# Shaping a nanobody against a tetratricopeptide repeat protein

The starting design is a 119-residue nanobody that lays its CDR3 loop across the helices of a Streptomyces tetratricopeptide repeat protein.

Target: MGPDHPDTLTSRNNLANALHDLGELRQSAEFHQQNLTDRERVLGPDHPHTLNSRNNLAATLSELGEYQQAADLHRQNLTGYERILGPDHPDTLSSRNNLANARARLAEVGRRRWGQLPRRR

Starting nanobody: QVQLVESGGGLVQAGGSLRLSCGASGTRSSPYEMGWYRQASGKQRELVASIYLGGGTEYADSVKGRFTISRDNAKNTVYLQMNSLKPEDTAVYYCKAGLSLKRLERDYWGQGTQVTVSS

Co-folded model of the target and the binder:
Amino acid sequence: MGPDHPDTLTSRNNLANALHDLGELRQSAEFHQQNLTDRERVLGPDHPHTLNSRNNLAATLSELGEYQQAADLHRQNLTGYERILGPDHPDTLSSRNNLANARARLAEVGRRRWGQLPRRR
Amino acid sequence: QVQLVESGGGLVQAGGSLRLSCGASGTRSSPYEMGWYRQASGKQRELVASIYLGGGTEYADSVKGRFTISRDNAKNTVYLQMNSLKPEDTAVYYCKAGLSLKRLERDYWGQGTQVTVSS
Repeated sequence: MGPDHPDTLTSRNNLANALHDLGELRQSAEFHQQNLTDRERVLGPDHPHTLNSRNNLAATLSELGEYQQAADLHRQNLTGYERILGPDHPDTLSSRNNLANARARLAEVGRRRWGQLPRRR
Repeated sequence: QVQLVESGGGLVQAGGSLRLSCGASGTRSSPYEMGWYRQASGKQRELVASIYLGGGTEYADSVKGRFTISRDNAKNTVYLQMNSLKPEDTAVYYCKAGLSLKRLERDYWGQGTQVTVSS
């Protein structure tokens, strides 16, 4: 069974999700990244399975506090959904909400950093 | 627990028809994707057809025009109408469902149903 076979990609997705559920977030993100890379190559950037892998990676990175990376991935998904389904499709709207949420978390972290008193020494 | 239960397989002569059904239980959520894959003896599992919650479909080139996938969202059930069956359609047919659970897209498989097309 080759590394690009659908059974391999599905099994890796399920493994990555199980790792996420156990709190092994860094290893989960690694496997989701591998699936995203392979699906982008085999199926293209806009295939629904590719979009699913990008969502799973973005969700896992958000749990890790990597909000800039998560927002970038949600932006790529939104572009894909808009191209495939149009701007008003429910899946496109959901993707837009995911991006907005990631950007809100990124802005919240930025306010906390600027709102803290800097060390003068 | 999410379970997929397939039915409708069997033995049929070439040129005949079968309808496969697969119901998803153990979840309140509608699957974002339901589909059929098949594995012939000695071959890798391959996509046959998928249908998405919004109605979009995909078909393998080998079944276009002969097979039709449909779903009943109220029952979380997917159907595969297989017409003009050929001996090369002989395989174990597996149902696959994709669900969003805990903000992750997850995949589930049925145990498969045998379809045998005699010449």

CDR3 meets an asparagine-rich surface, including target Asn13, Asn17 and Asn56. CDR1 and CDR2 reach the target loop around Pro48, while the framework touches the target's N-terminal region. Numbering runs sequentially along each chain, without an antibody scheme. All structures and outcomes here are computed, not measured. Each round alters the parent, the best design so far.

## 1. What comes of aspartate in place of Tyr32 and isoleucine in place of Leu104?

Tyr32 in CDR1 hydrogen-bonds to target Asn52, and Leu104 in CDR3 rests against target Asn17, His20 and Asn56. The variant ranks far worse, with no reliable placement. Either the lost ring or the altered branching could be responsible.

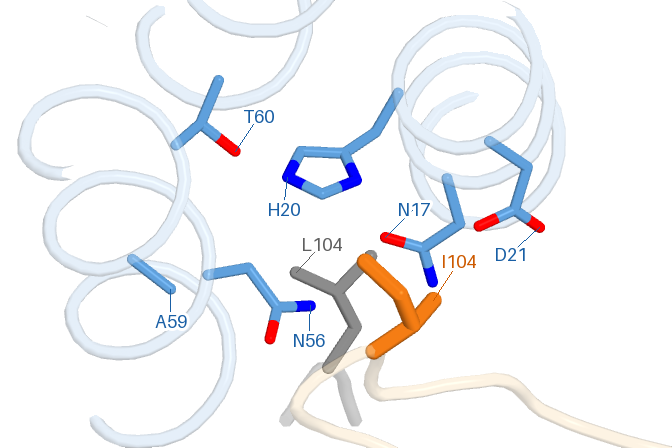
Isoleucine (orange) in place of Leu104 (gray), overlaid on the parent's pose near target Asn17, His20 and Asn56 (blue). These views use one predicted model apiece and draw its polar contacts as dashes; a bond that most other predictions lack is treated as absent in the text.

## 2. What about phenylalanine in place of Tyr52, arginine in place of Glu58 and serine in place of Leu104?

In CDR2, Tyr52 touches target Pro48 and Glu58 hydrogen-bonds to target His47; Leu104 lies against the helices. This combination ranks far worse and cannot be placed confidently. Lost packing or the reversed charge may contribute.

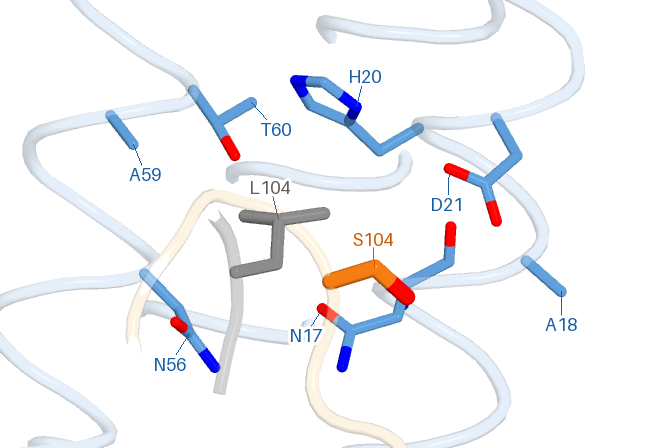
Serine in place of Leu104, overlaid near target Asn17, His20 and Asn56.

## 3. How does leucine in place of Glu33 fare?

Glu33 in CDR1 hydrogen-bonds to target His49. Leucine ranks far worse, leaving the pose uncertain. Its side chain cannot form that bond, which suggests the histidine needs a polar partner.

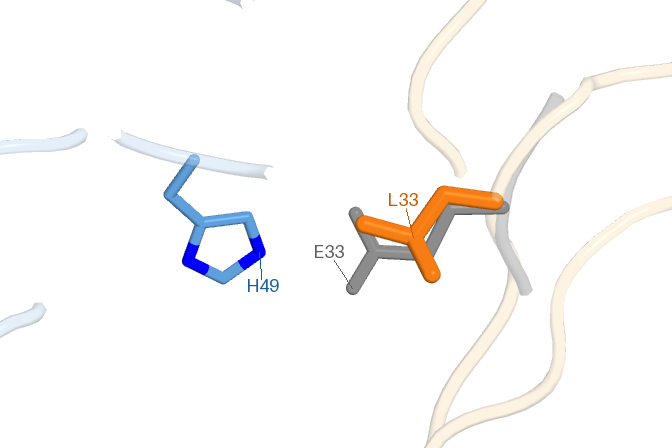
Leucine in place of Glu33, overlaid near target His49.

## 4. What does glutamate in place of Asp107 do?

Asp107 in CDR3 sits against target Thr10, hydrogen-bonding to Asn13 and, through backbone, to Asn14. The design ranks worse and lacks a dependable pose. Since the charge is unchanged, the extra length probably disturbs a close fit.

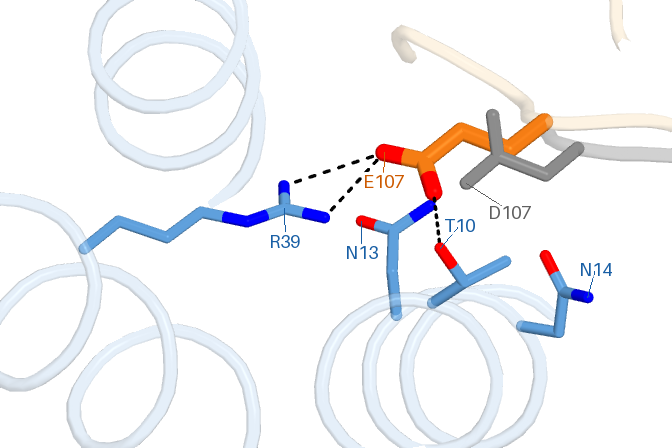
Glutamate in place of Asp107, with target Thr10, Asn13, Asn14 and Arg39.

## 5. And histidine in place of Asp107?

The same contacts with target Thr10, Asn13 and Asn14 are at stake. Histidine ranks far worse, without a clear placement. A bulkier, mostly neutral ring presumably mimics aspartate less well than glutamate does.

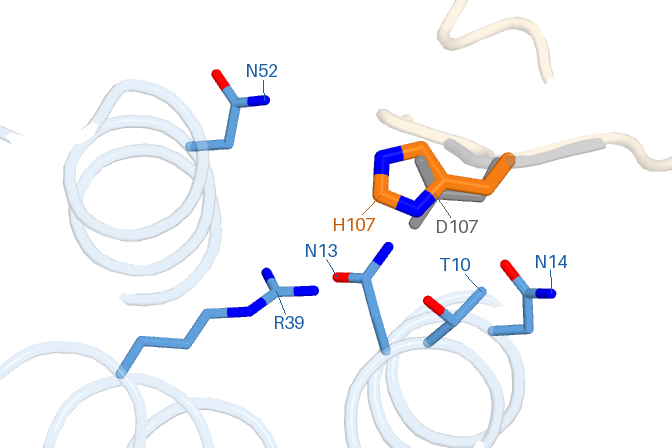
Histidine in place of Asp107, overlaid near target Thr10, Asn13 and Asn14.

## 6. What follows from tryptophan in place of Arg106?

Arg106 in CDR3 leans on target Asn17 and forms a salt bridge with target Asp21. The result ranks far worse, and its pose is unresolved. Losing the charge pair is a plausible cause, as is the ring's bulk.

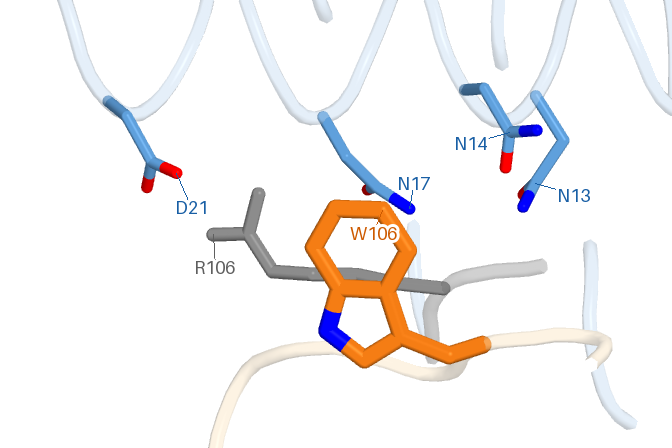
Tryptophan in place of Arg106, with target Asn17 and Asp21.

## 7. What happens with serine in place of Lys102?

Lys102 in CDR3 only grazes target Asp21. Serine ranks far worse, with no trustworthy pose. So faint a contact does not explain so large a drop.

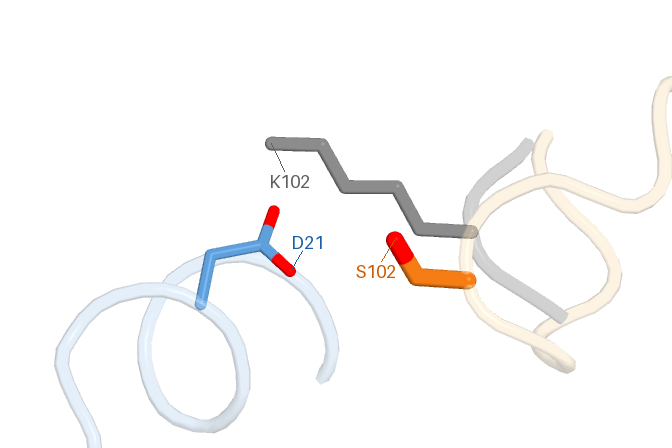
Serine in place of Lys102, with target Asp21.

## 8. How do phenylalanine in place of Ser29 and histidine in place of Asp107 combine?

Ser29 in CDR1 has no lasting target contact, whereas Asp107 bonds to target Asn13 and Asn14. The pair ranks far worse and has no settled placement. Histidine alone does likewise, so it may suffice to explain this.

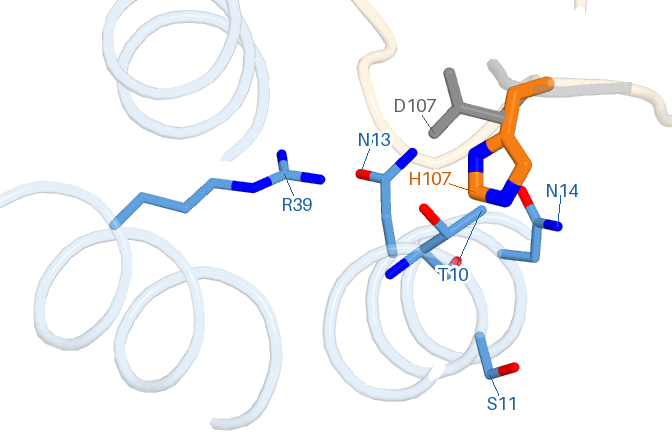
Histidine in place of Asp107, overlaid near target Thr10, Asn13 and Arg39.

## 9. What about asparagine in place of Lys96, threonine in place of Arg106 and methionine in place of Asp107?

Within CDR3, Lys96 brushes target Thr10 and His49, Arg106 pairs with target Asp21, and Asp107 bonds to target Asn13. Together the substitutions rank far worse, yielding no convincing pose. Each removes a charge, but their effects cannot be separated.

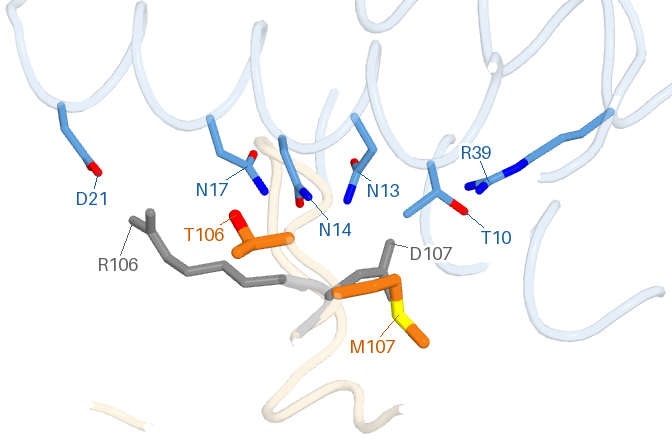
Threonine in place of Arg106 and methionine in place of Asp107, overlaid near target Thr10, Asn13 and Asp21.

## 10. What does asparagine in place of Ser100 do?

Ser100 in CDR3 makes no consistent target contact. The variant ranks worse. Asn100 touches and hydrogen-bonds to target Asn52, but framework Arg45 loses its salt bridge to target Asp7. That loss may outweigh the local gain.

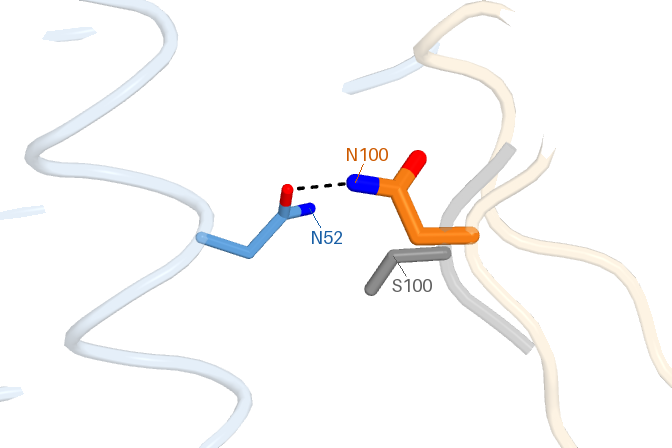
Asparagine in place of Ser100 near target Asn52, with the parent overlaid on the new pose.

## 11. How does threonine in place of Leu104 fare?

Leu104 nestles among target Asn17, His20 and Asn56. Threonine ranks worse. The nanobody sits differently, with Thr104 just skimming target Asn14 and Asn17. Leucine's reach and shape seem to help seat the loop.

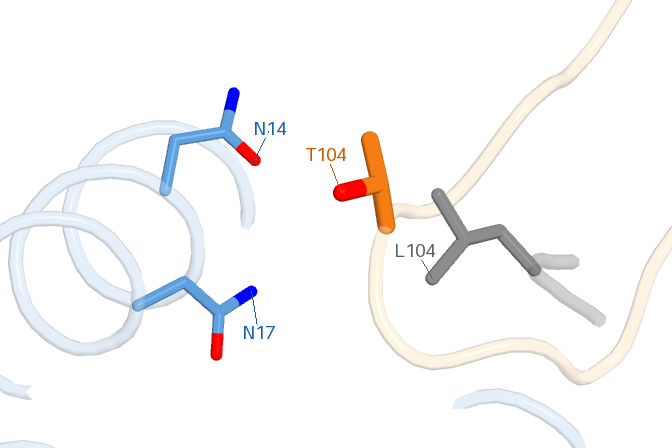
Threonine in place of Leu104 near target Asn14 and Asn17, with the parent overlaid on the new pose.

## 12. What comes of glutamine in place of Tyr32, arginine in place of Lys96 and tryptophan in place of Leu104?

Tyr32 bonds to target Asn52, Lys96 lightly meets target Thr10 and His49, and Leu104 adjoins target His20. This design ranks far worse and cannot be positioned reliably. Tryptophan may crowd its site, though the other substitutions could matter too. The starting design remains the parent.

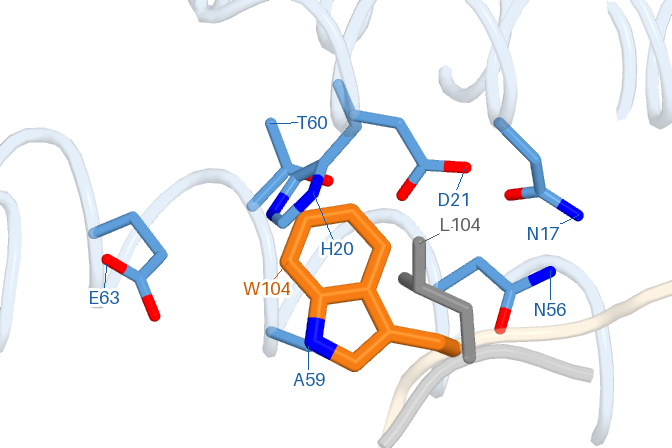
Tryptophan in place of Leu104, overlaid near target Asn17, His20 and Asn56.

## 13. What about tryptophan in place of Tyr52, serine in place of Gly54 and isoleucine in place of Glu105?

In CDR2, Tyr52 rests on target Pro48 and Gly54 grazes target His89. Glu105 in CDR3 lies against target Asn52 and Asn56, with backbone hydrogen bonds to Asn13, Asn17 and Asn56. The trio ranks better and becomes the parent.

Trp52 retains target Pro48, and Ser54 brushes target Leu85. Ile105 keeps the backbone bonds while touching target Asn52 and Asn55. Those bonds need no acidic side chain, which may be why isoleucine fits, but no single substitution can claim the gain.

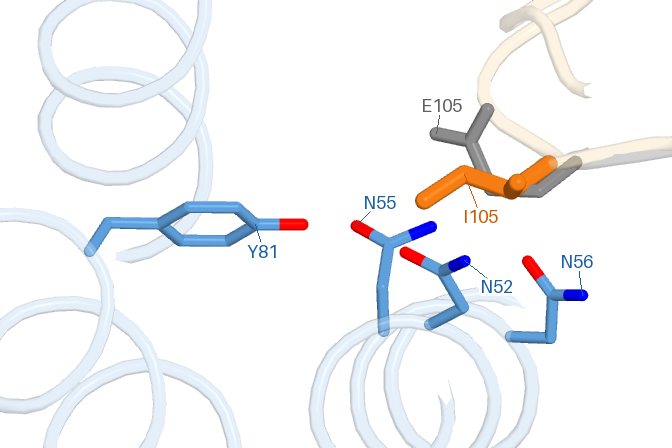
Isoleucine in place of Glu105, with target Asn52, Asn55 and Asn56.

## 14. How do leucine in place of Tyr32 and asparagine in place of Ser100 combine?

Tyr32 still bonds to target Asn52, and Ser100 has no regular partner. The pair ranks better, and both carry forward.

Leu32 settles against target Pro48, Leu51, Tyr81 and Leu85, while Asn100 holds no stable contact. Binder Glu33 and Ser54 gain packing against target Pro48 and Ile84 respectively, and binder Glu58 gains a hydrogen bond to target His47. Covering this largely hydrophobic patch plausibly helps, although leucine is never tested alone.

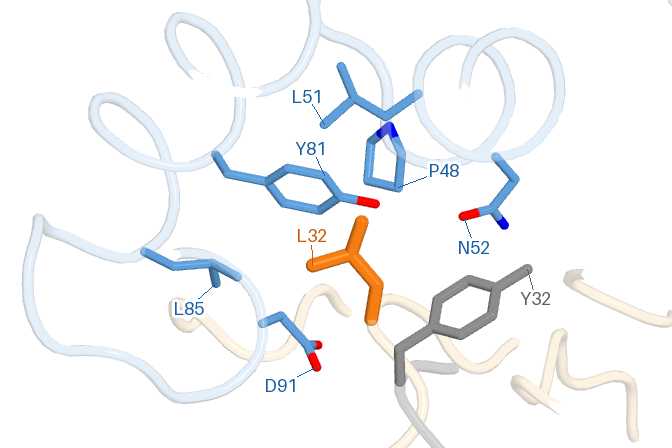
Leucine in place of Tyr32, with target Pro48, Leu51, Asn52, Tyr81 and Leu85.

## 15. What follows from phenylalanine in place of both Leu32 and Leu53, with leucine in place of Ser54?

Leu32 occupies the hydrophobic patch, while Leu53 and Ser54 in CDR2 touch target Leu85 and Ile84 respectively. The set ranks worse, so the parent stays.

Phe32 meets target Asn52, Tyr81 and Leu85 but gives up Pro48 and Leu51. Phe53 reaches target Leu85 and His89, and Leu54 covers target Ile84 and Leu85. Binder Glu33 also loses its packing against target Pro48, suggesting that the added bulk unsettles the fit there.

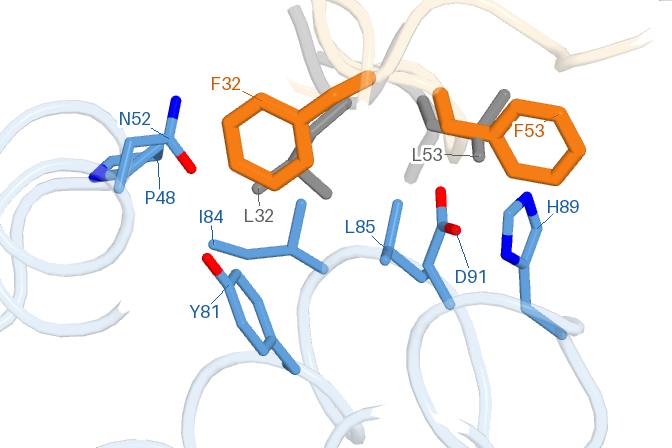
Phenylalanine in place of Leu32 and Leu53, with target Pro48, Tyr81, Leu85 and His89.

## 16. What does phenylalanine in place of Leu53 do alone?

Leu53 rests against target Leu85. Phenylalanine ranks better and is kept. It spans target Ile84, Leu85 and His89, so the broader ring probably buries more surface. The previous setback therefore likely involves the accompanying substitutions, alone or in combination with this one.

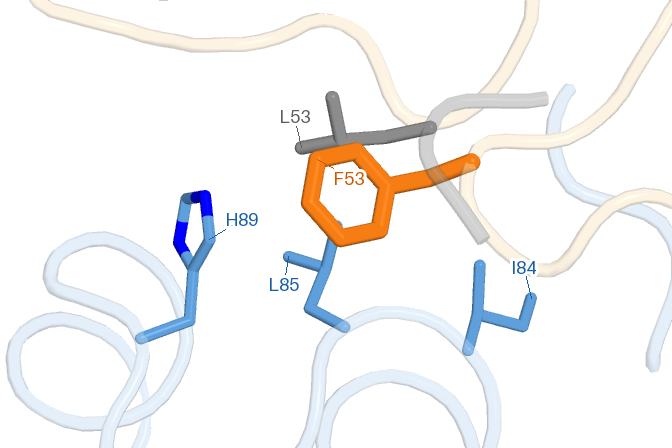
Phenylalanine in place of Leu53, with target Ile84, Leu85 and His89.

## What does this target want from a binder?

The best design comes from round 16 and carries Leu32, Trp52, Phe53, Ser54, Asn100 and Ile105. It ranks far better than the start, with a confidently predicted interface.

Final nanobody: QVQLVESGGGLVQAGGSLRLSCGASGTRSSPLEMGWYRQASGKQRELVASIWFSGGTEYADSVKGRFTISRDNAKNTVYLQMNSLKPEDTAVYYCKAGLNLKRLIRDYWGQGTQVTVSS

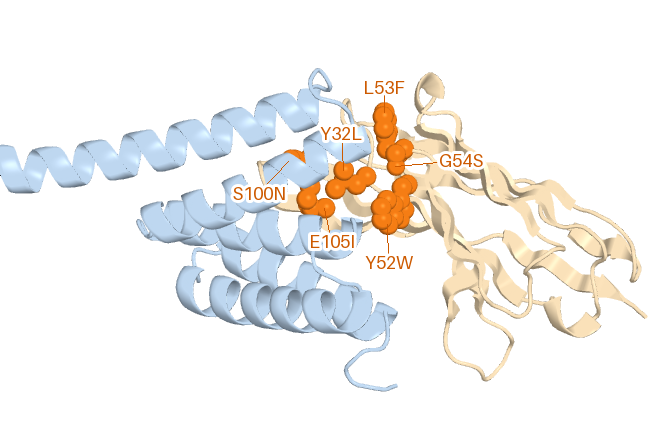
The final complex, with the target pale blue, the binder pale orange and side chains that differ from the start as orange spheres.

Along the polar helices, the predictions favor a CDR3 with leucine at 104, backbone hydrogen bonds at 105, a positive Arg106 facing target Asp21 and a short, acidic Asp107. They also favor keeping Glu33 as a partner for target His49, and Lys102 for reasons that remain unclear. Framework Arg45 and Trp109 contact target Asp7 and Thr10, though neither is varied.

Around target Pro48, Ile84 and Leu85, the predictions favor fitted hydrophobic side chains: phenylalanine at binder position 53 and, on evidence from combined substitutions only, leucine at 32 and tryptophan at 52. They argue against enlarging binder positions 32 and 54 together, reshaping Leu104, lengthening Asp107, or removing the charges at 33, 102, 106 and 107.